User: The target is bacterial uS8, a protein of the small ribosomal subunit. Where does this 74-residue minibinder sit on it?

Target: MANHDPISDMLTRIRNASEKRHESTKVPASRMSRSIAKVLQQEGFIAEISEQGEGVRTELVLGLKYSGKHRQPTIRSMQRVSKPGLRIYKNTRGLPKVLGGLGVAIISTSKGVMSDRDARKQGVGGEVLCYVY

Starting binder: GLSKEQRQMRYEIEILIKMGADYFRRQGFPEFAERFAKEAFEALDAGKFNDNSEDFNKLQDKALKELRELKKKQ

A model of the two together, with the target as the first chain:
Amino acid sequence: MANHDPISDMLTRIRNASEKRHESTKVPASRMSRSIAKVLQQEGFIAEISEQGEGVRTELVLGLKYSGKHRQPTIRSMQRVSKPGLRIYKNTRGLPKVLGGLGVAIISTSKGVMSDRDARKQGVGGEVLCYVY
Amino acid sequence: GLSKEQRQMRYEIEILIKMGADYFRRQGFPEFAERFAKEAFEALDAGKFNDNSEDFNKLQDKALKELRELKKKQ
């Protein structure tokens, strides 16, 4: 029985840690969390990704990024889109743009989890997991 | 049914409108953010984003261009 939305939980942990200006945050490691973190890193929203712990207790440690003299978080907003009970699928032509491309949509496709830009380049669609800017 | 598909599209676009408004507020233009959100929700209610995100992308691109012009006047 699925209890919660682990993706939403991950996004909430990242958001809370960023708002508090923490150096890093930890999320449970899973195939999906690793894939989302990789896209965030590739798009420049987080720094390093490392893992700690063993077995089912393995956690991802995500380095958070800040800029400017006020140390503004590089991740300004993250919104869960597809969720249990309301899955959102888009073909390539229907893929959204976040702030005209200033942000990203993270898409779960048959070829892996990737940004909306990479999905367009590969000509694939998929499930829209979240928006980030 | 059809109502379900329209509710899905509305849900998706509402998220993008709110993120856009949040972005404009963070850029220091809260009145512009409110105007953007109002215009975008009115267009959504009028059915102007019926089938895809392309129509919303155009409205968002226009708003981003307008923001650039507002910044030049500062």
């Amino acid at each position: 029985m699925a209890n919660h939305d682990p993706i939403s939980d991950m996004l909430t942990r990242i958001r809370n840690a960023s708002e508090k200006r923490h150096e890093s945050t930890k999320v449970p490691a899973s195939r999906m969390s690793r894939s989302i973190a990789k896209v965030l890193q590739q798009e420049g929203f987080i720094a390093e990704i490392s893992e700690q712990g063993e077995g089912v207790r393995t956690e991802l440690v995500l380095g958070l990024k800040y800029s400017g003299k006020h140390r503004q978080p590089t991740i300004r907003s993250m919104q869960r889109v597809s969720k249990p009970g309301l899955r959102i699928y888009k073909n390539t032509r229907g893929l959204p743009k976040v702030l005209g491309g200033l942000g990203v949509a993270i898409i779960s496709t048959s070829k892996g989890v990737m940004s909306d830009r990479d999905a367009r380049k590969q000509g694939v669609g998929g499930e829209v997991l979240c928006y980030v800017y | 049914g059809l109502s379900k598909e329209q509710r899905q599209m509305r849900y998706e676009i509402e998220i993008l409108i709110k993120m856009g408004a949040d972005y404009f507020r963070r850029q220091g233009f809260p009145e512009f953010a409110e105007r953007f959100a109002k215009e975008a929700f009115e267009a959504l209610d009028a059915g102007k984003f019926n089938d895809n995100s392309e129509d919303f992308n155009k409205l968002q691109d226009k708003a981003l261009k307008e923001l650039r012009e507002l910044k030049k006047k500062q």

Expert: Its first and third helices lie against target strands and neighbouring loops. All structures and binding outcomes here are computed, with nothing measured.

User: Each step builds on the best design so far, the parent. The first combines M19->L, Y23->L and R26->A in helix 1 with S53->N in helix 3. What happens?

Expert: Initially M19 touches target S77, Q79, Y131 and Y133; Y23 meets L99, L102 and Y133; R26 grazes R76 and Y133; and S53 hydrogen-bonds to G94's backbone. The combination is predicted to be very damaging. L19 loses target S77 and Y133, while L23 loses L102. The leucines may lack reach, though no replacement is isolated.

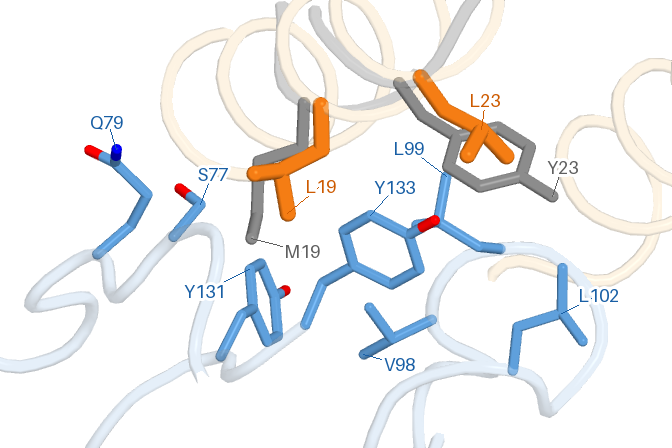
M19->L and Y23->L, old side chains gray and new orange, with target residues including Q79, L99 and Y133 in blue. The close-ups each come from a single predicted structure, whose polar contacts are dashed; a bond that most other predictions lack is treated as absent in the text.

User: In helix 3, Q60 touches target L99 and hydrogen-bonds to the K97 and L99 backbones. What about Q60->A?

Expert: It is expected to reduce affinity. Alanine makes no lasting contact, and binder L64 also loses target L99. Glutamine's amide probably fastens the helix to this loop.

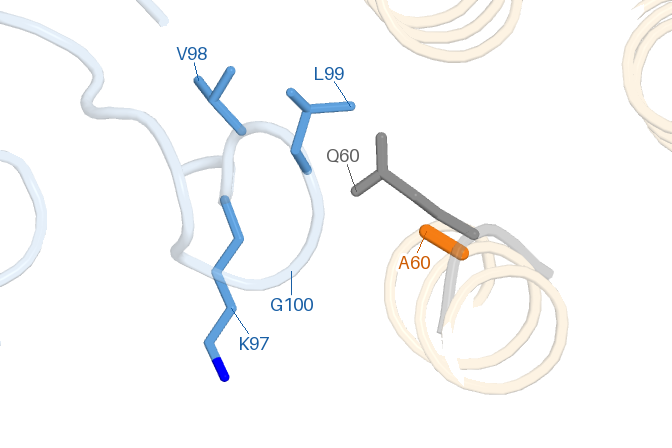
Q60->A beside target K97, V98, L99 and G100.

User: Nearby, binder N57 rests against target K97. How does N57->D fare?

Expert: It is predicted to be advantageous and joins the parent. D57 keeps that contact and adds a hydrogen bond to K97's backbone. Its negative charge may also suit the lysine.

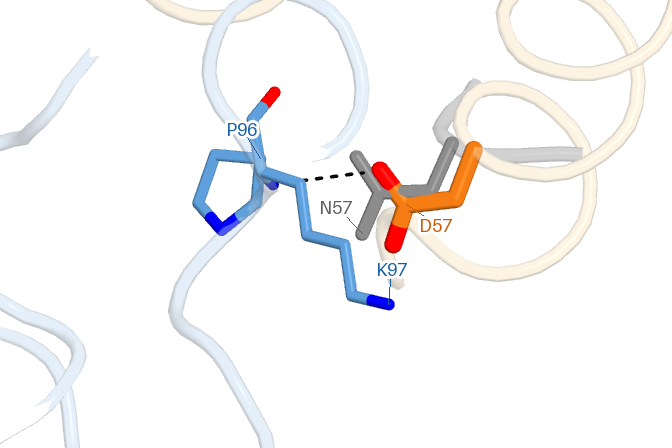
N57->D beside target P96 and K97.

User: What about Y11->W, E12->L, M19->K and Q60->G together?

Expert: In helix 1, Y11 covers target V81, L86 and I88, and E12 forms a salt bridge with K90; M19 spans the strands and Q60 holds the loop. Affinity is expected to fall sharply. W11 loses target L86, L12 exchanges polar bonds for nonpolar contact, K19 loses Q79 and Y131, and G60 disengages. Any of these could contribute.

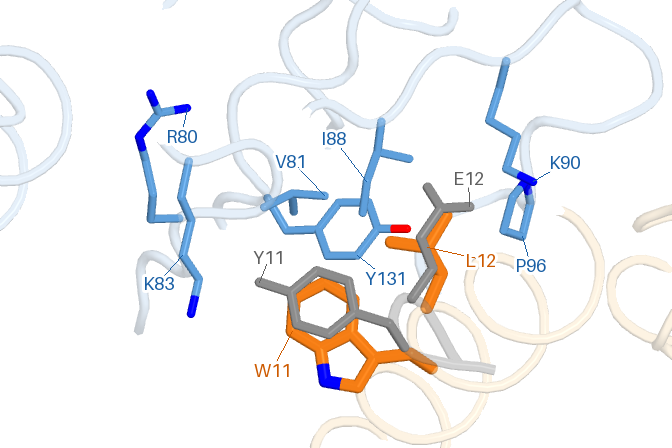
E12->L and Y11->W near target V81, I88, K90 and Y131.

User: Binder Y23 lies against target L99, L102 and Y133. Does Y23->F matter?

Expert: It is predicted to be tolerated, leaving the parent unchanged. Phenylalanine keeps those contacts and the hydrogen bond from its own backbone to Y133, so the hydroxyl seems dispensable.

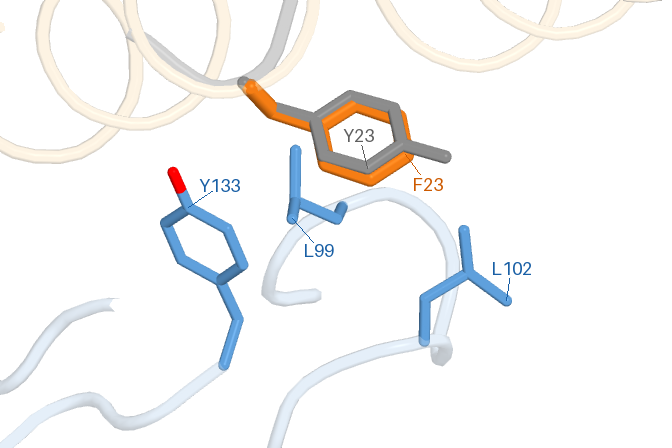
Y23->F beside target L99, L102 and Y133.

User: L16, in helix 1, nestles among target P96, V98 and Y131. And L16->F?

Expert: A large reduction in affinity is expected. The ring adds target K97, but hydrogen bonds from binder Q8 to target R87 and binder E12 to target Y131 disappear. Its bulk may displace the helix.

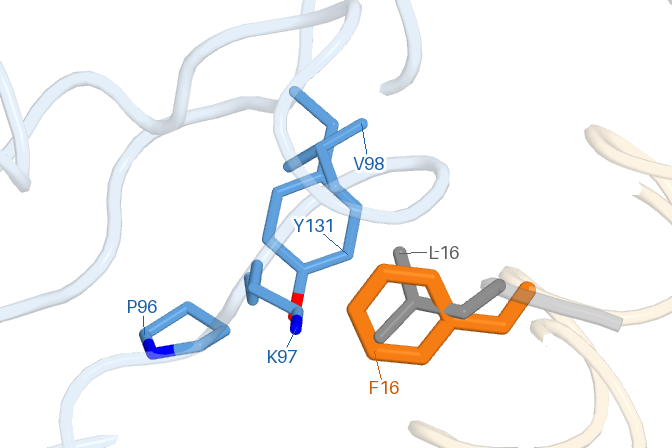
L16->F among target P96, K97, V98 and Y131.

User: M9, early in helix 1, brushes target K90 and G94. What does M9->L do?

Expert: Predicted affinity is essentially unchanged, and the parent keeps methionine. Leucine only skims K90, consistent with a peripheral position.

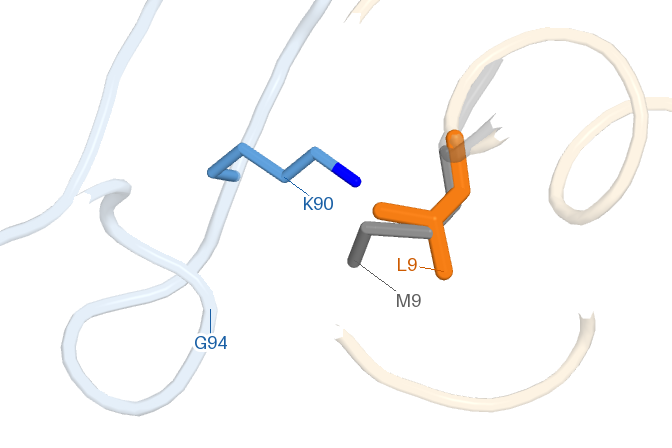
M9->L near target K90 and G94.

User: Binder E12 touches target I88, pairs with K90 and hydrogen-bonds to Y131, while binder D22 bonds to target Y133. What about E12->M with D22->E?

Expert: The pair is expected to enhance affinity, and both carry forward. M12 contacts target I88, K90, P96 and V128, its backbone bonding to Y131. E22 retains the Y133 bond. Filling this largely nonpolar patch may outweigh the lost salt bridge, although the replacements' contributions cannot be separated.

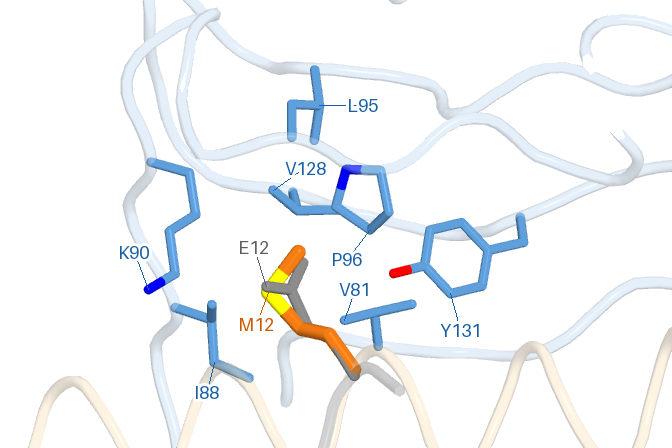
E12->M among target I88, K90, P96, V128 and Y131.

User: Binder M9 now meets target G94, and Y11 still covers V81, L86 and I88. How do M9->Q and Y11->G fare?

Expert: Together they are predicted to be damaging. Q9 gains a hydrogen bond to target K90, but G11 holds nothing. Losing the ring is a plausible cause, and glycine also tends to destabilize helices.

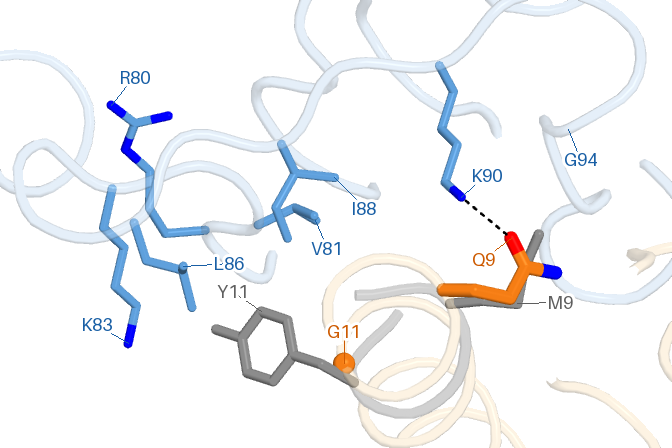
Y11->G and M9->Q near target V81, L86, I88 and K90.

User: F56, in helix 3, only grazes target P96 and K97. What follows from F56->Q?

Expert: It is expected to reduce affinity greatly. Q56 has no stable target contact, and binder Q60 loses its bond to K97 and its packing against L99. The phenylalanine may support the helix's position despite scarcely meeting the target.

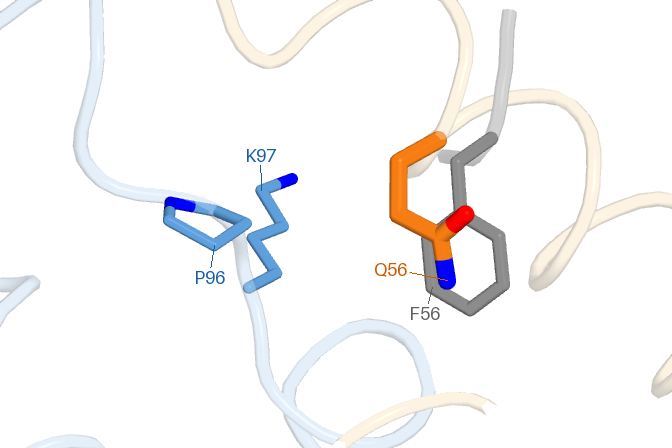
F56->Q near target P96 and K97.

User: F41, in helix 2, makes no lasting target contact. And F41->L?

Expert: This is predicted to be tolerated but is not retained. Leucine also stays off the interface, which probably explains the neutral result.

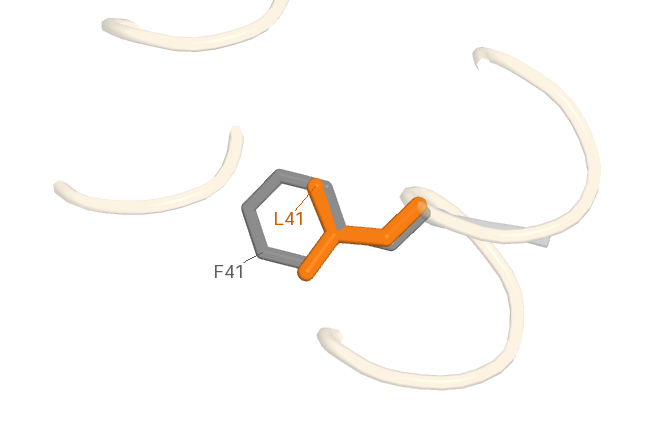
F41->L, with no target residue near enough to draw.

User: Next come E5->D, L16->N, Q27->Y and D61->S. Binder L16 sits against target P96, V98 and Y131, E5 skims K90, D61 skims G100, and Q27 has no target partner.

Expert: The set is predicted to be damaging. N16 hydrogen-bonds to target Y131 but loses V98, D5's backbone bonds to K90, and Y27 and S61 stay clear. Binder Q60 also loses its L99 bond. A polar residue may suit position 16 poorly, though the step doesn't isolate it.

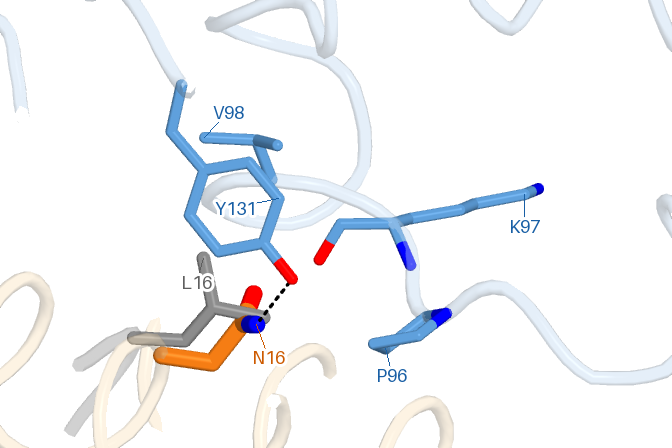
L16->N among target P96, K97, V98 and Y131.

User: Binder Y23 still touches target L99, L102 and Y133. What does Y23->F do in the current parent?

Expert: Again, little change in affinity is expected, and tyrosine stays. F23 loses L102 but keeps L99 and Y133, which apparently suffices.

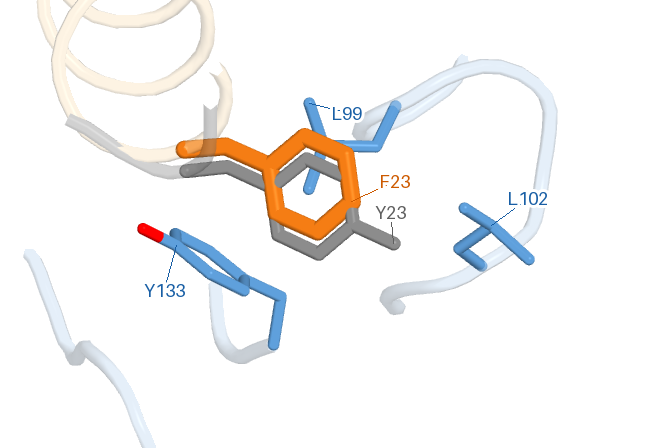
Y23->F with target L99, L102 and Y133.

User: What about M9->L, L16->Q, S53->G and L59->F? Binder M9 meets target G94, L16 occupies its nonpolar patch, S53 touches P96, and L59 is off the interface.

Expert: This step is expected to reduce affinity. Q16 bonds to target K97's backbone but loses P96 and V98; L9 brushes K90, while G53 and F59 hold nothing. Binder D57 and Q60 lose bonds to the loop's backbone. Polarity at 16 is again a suspect, as is glycine's flexibility.

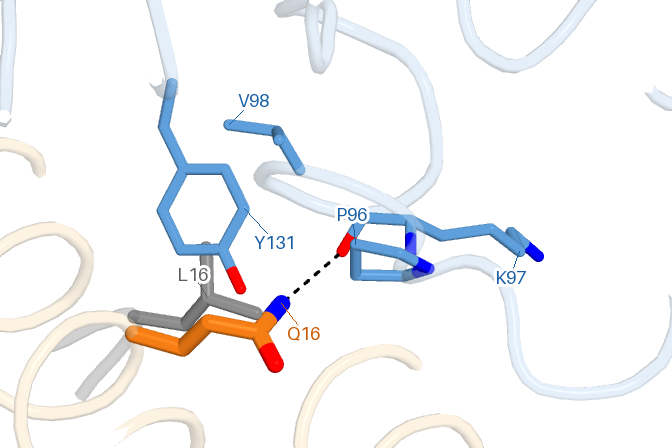
L16->Q among target P96, K97, V98 and Y131.

User: Q8, in helix 1, touches target I88 and hydrogen-bonds to R87's backbone. How about Q8->E?

Expert: It is predicted to be tolerated, without displacing the parent. E8 keeps I88 and swaps the hydrogen bond for a salt bridge with target K90, seemingly an even trade.

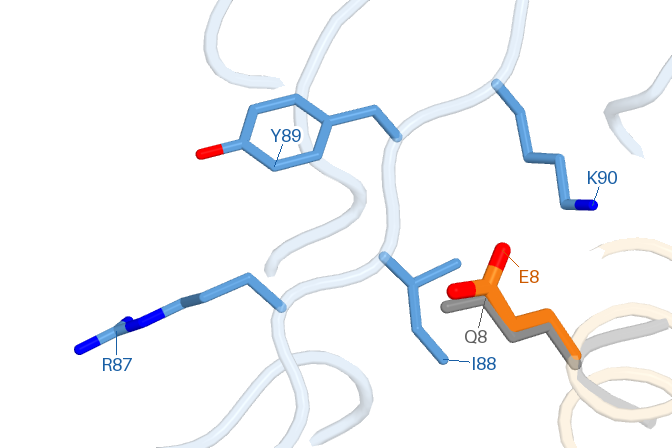
Q8->E beside target R87, I88 and K90.

User: Consider Y11->F, E22->D, F56->R and D57->V. Binder Y11 covers target V81, L86 and I88, E22 bonds to Y133, F56 brushes P96 and K97, and D57 bonds to K97.

Expert: The predicted effect is severely damaging. F11 and D22 keep their partners, but R56 merely grazes target G94 and V57 loses K97. This suggests the helix 3 replacements, in line with the earlier single changes there.

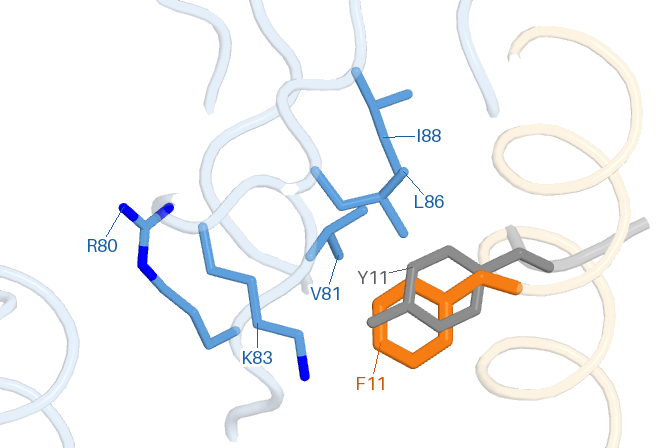
Y11->F near target V81, K83, L86 and I88.

User: And Y23->F, R26->G, Q27->E and S53->P? Binder Y23 meets target L99, L102 and Y133, R26 bonds to R76's backbone, Q27 lacks a target partner, and S53 touches P96.

Expert: These are predicted to be advantageous, and all enter the parent. E27 forms a salt bridge with target R76, which F23 now also touches and G26 only skims. P53 lies against target G94, L95 and P96. Better charge matching around R76 and proline's fit to the loop may both help, but neither is isolated.

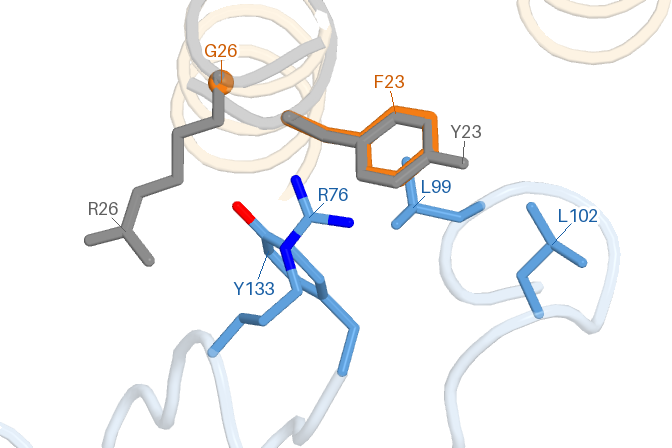
Y23->F and R26->G near target R76, L99, L102 and Y133.

User: What of L16->I, M19->Y, E27->Y and F56->Y? Binder L16 contacts target P96, V98 and Y131, M19 spans the strands, E27 pairs with R76, and F56 skims the loop.

Expert: They are expected to reduce affinity substantially. I16 keeps its partners and Y19 adds target V98 and L99, but Y27 loses the salt bridge and Y56 has no lasting contact. Binder M12 also loses target V128 and its Y131 bond. Crowding at 19 and the lost charge pair are possible causes.

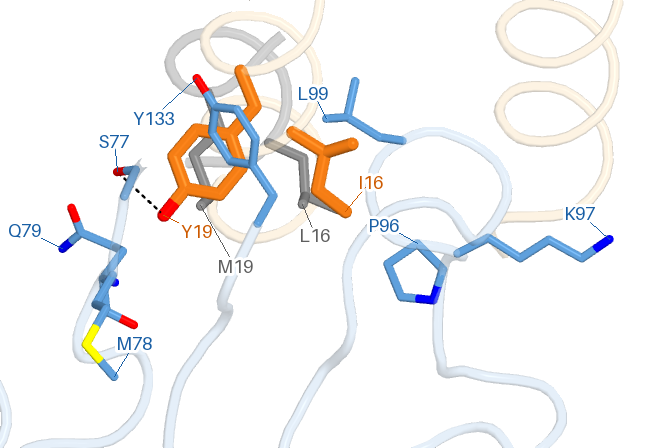
M19->Y and L16->I near target S77, Q79, P96, L99 and Y133.

User: Which design is best overall?

Expert: The one carrying E12->M, D22->E, Y23->F, R26->G, Q27->E, S53->P and N57->D. Its interface is confidently modelled, and it is predicted to be far better than the start.

Final binder: GLSKEQRQMRYMIEILIKMGAEFFRGEGFPEFAERFAKEAFEALDAGKFNDNPEDFDKLQDKALKELRELKKKQ

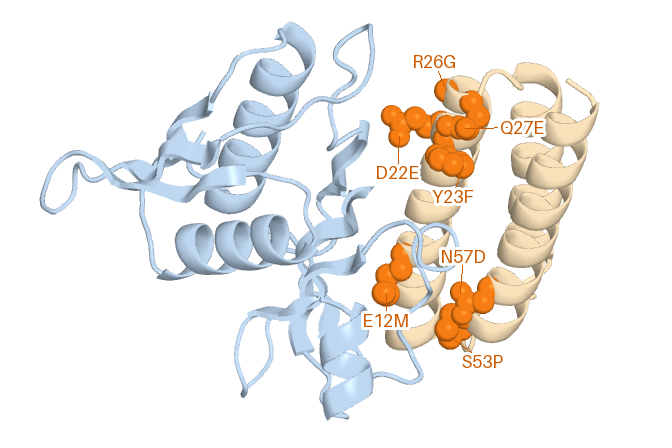
The final complex, target pale blue and binder pale orange, with side chains that differ from the start as orange spheres.

User: What does this target want from a binder?

Expert: The predictions favor a largely nonpolar face on helix 1: an aromatic ring at 11 over target V81 and I88, methionines at 12 and 19, and I15 and L16 against target Y131. Either tyrosine or phenylalanine serves at 23. Toward the helix's end, the favored design has glutamates at 22 and 27, facing target Y133 and R76, though these, like M12 and P53, arrive only in combinations.

On helix 3, the predictions favor D57 and Q60 hydrogen-bonding to the target loop's backbone, with P53 against that loop and F56 retained as likely support. They argue against phenylalanine at 16, glutamine at 56 and trimming Q60. Less directly, they also disfavor polar residues at 16, removing the ring at 11 and replacing M19.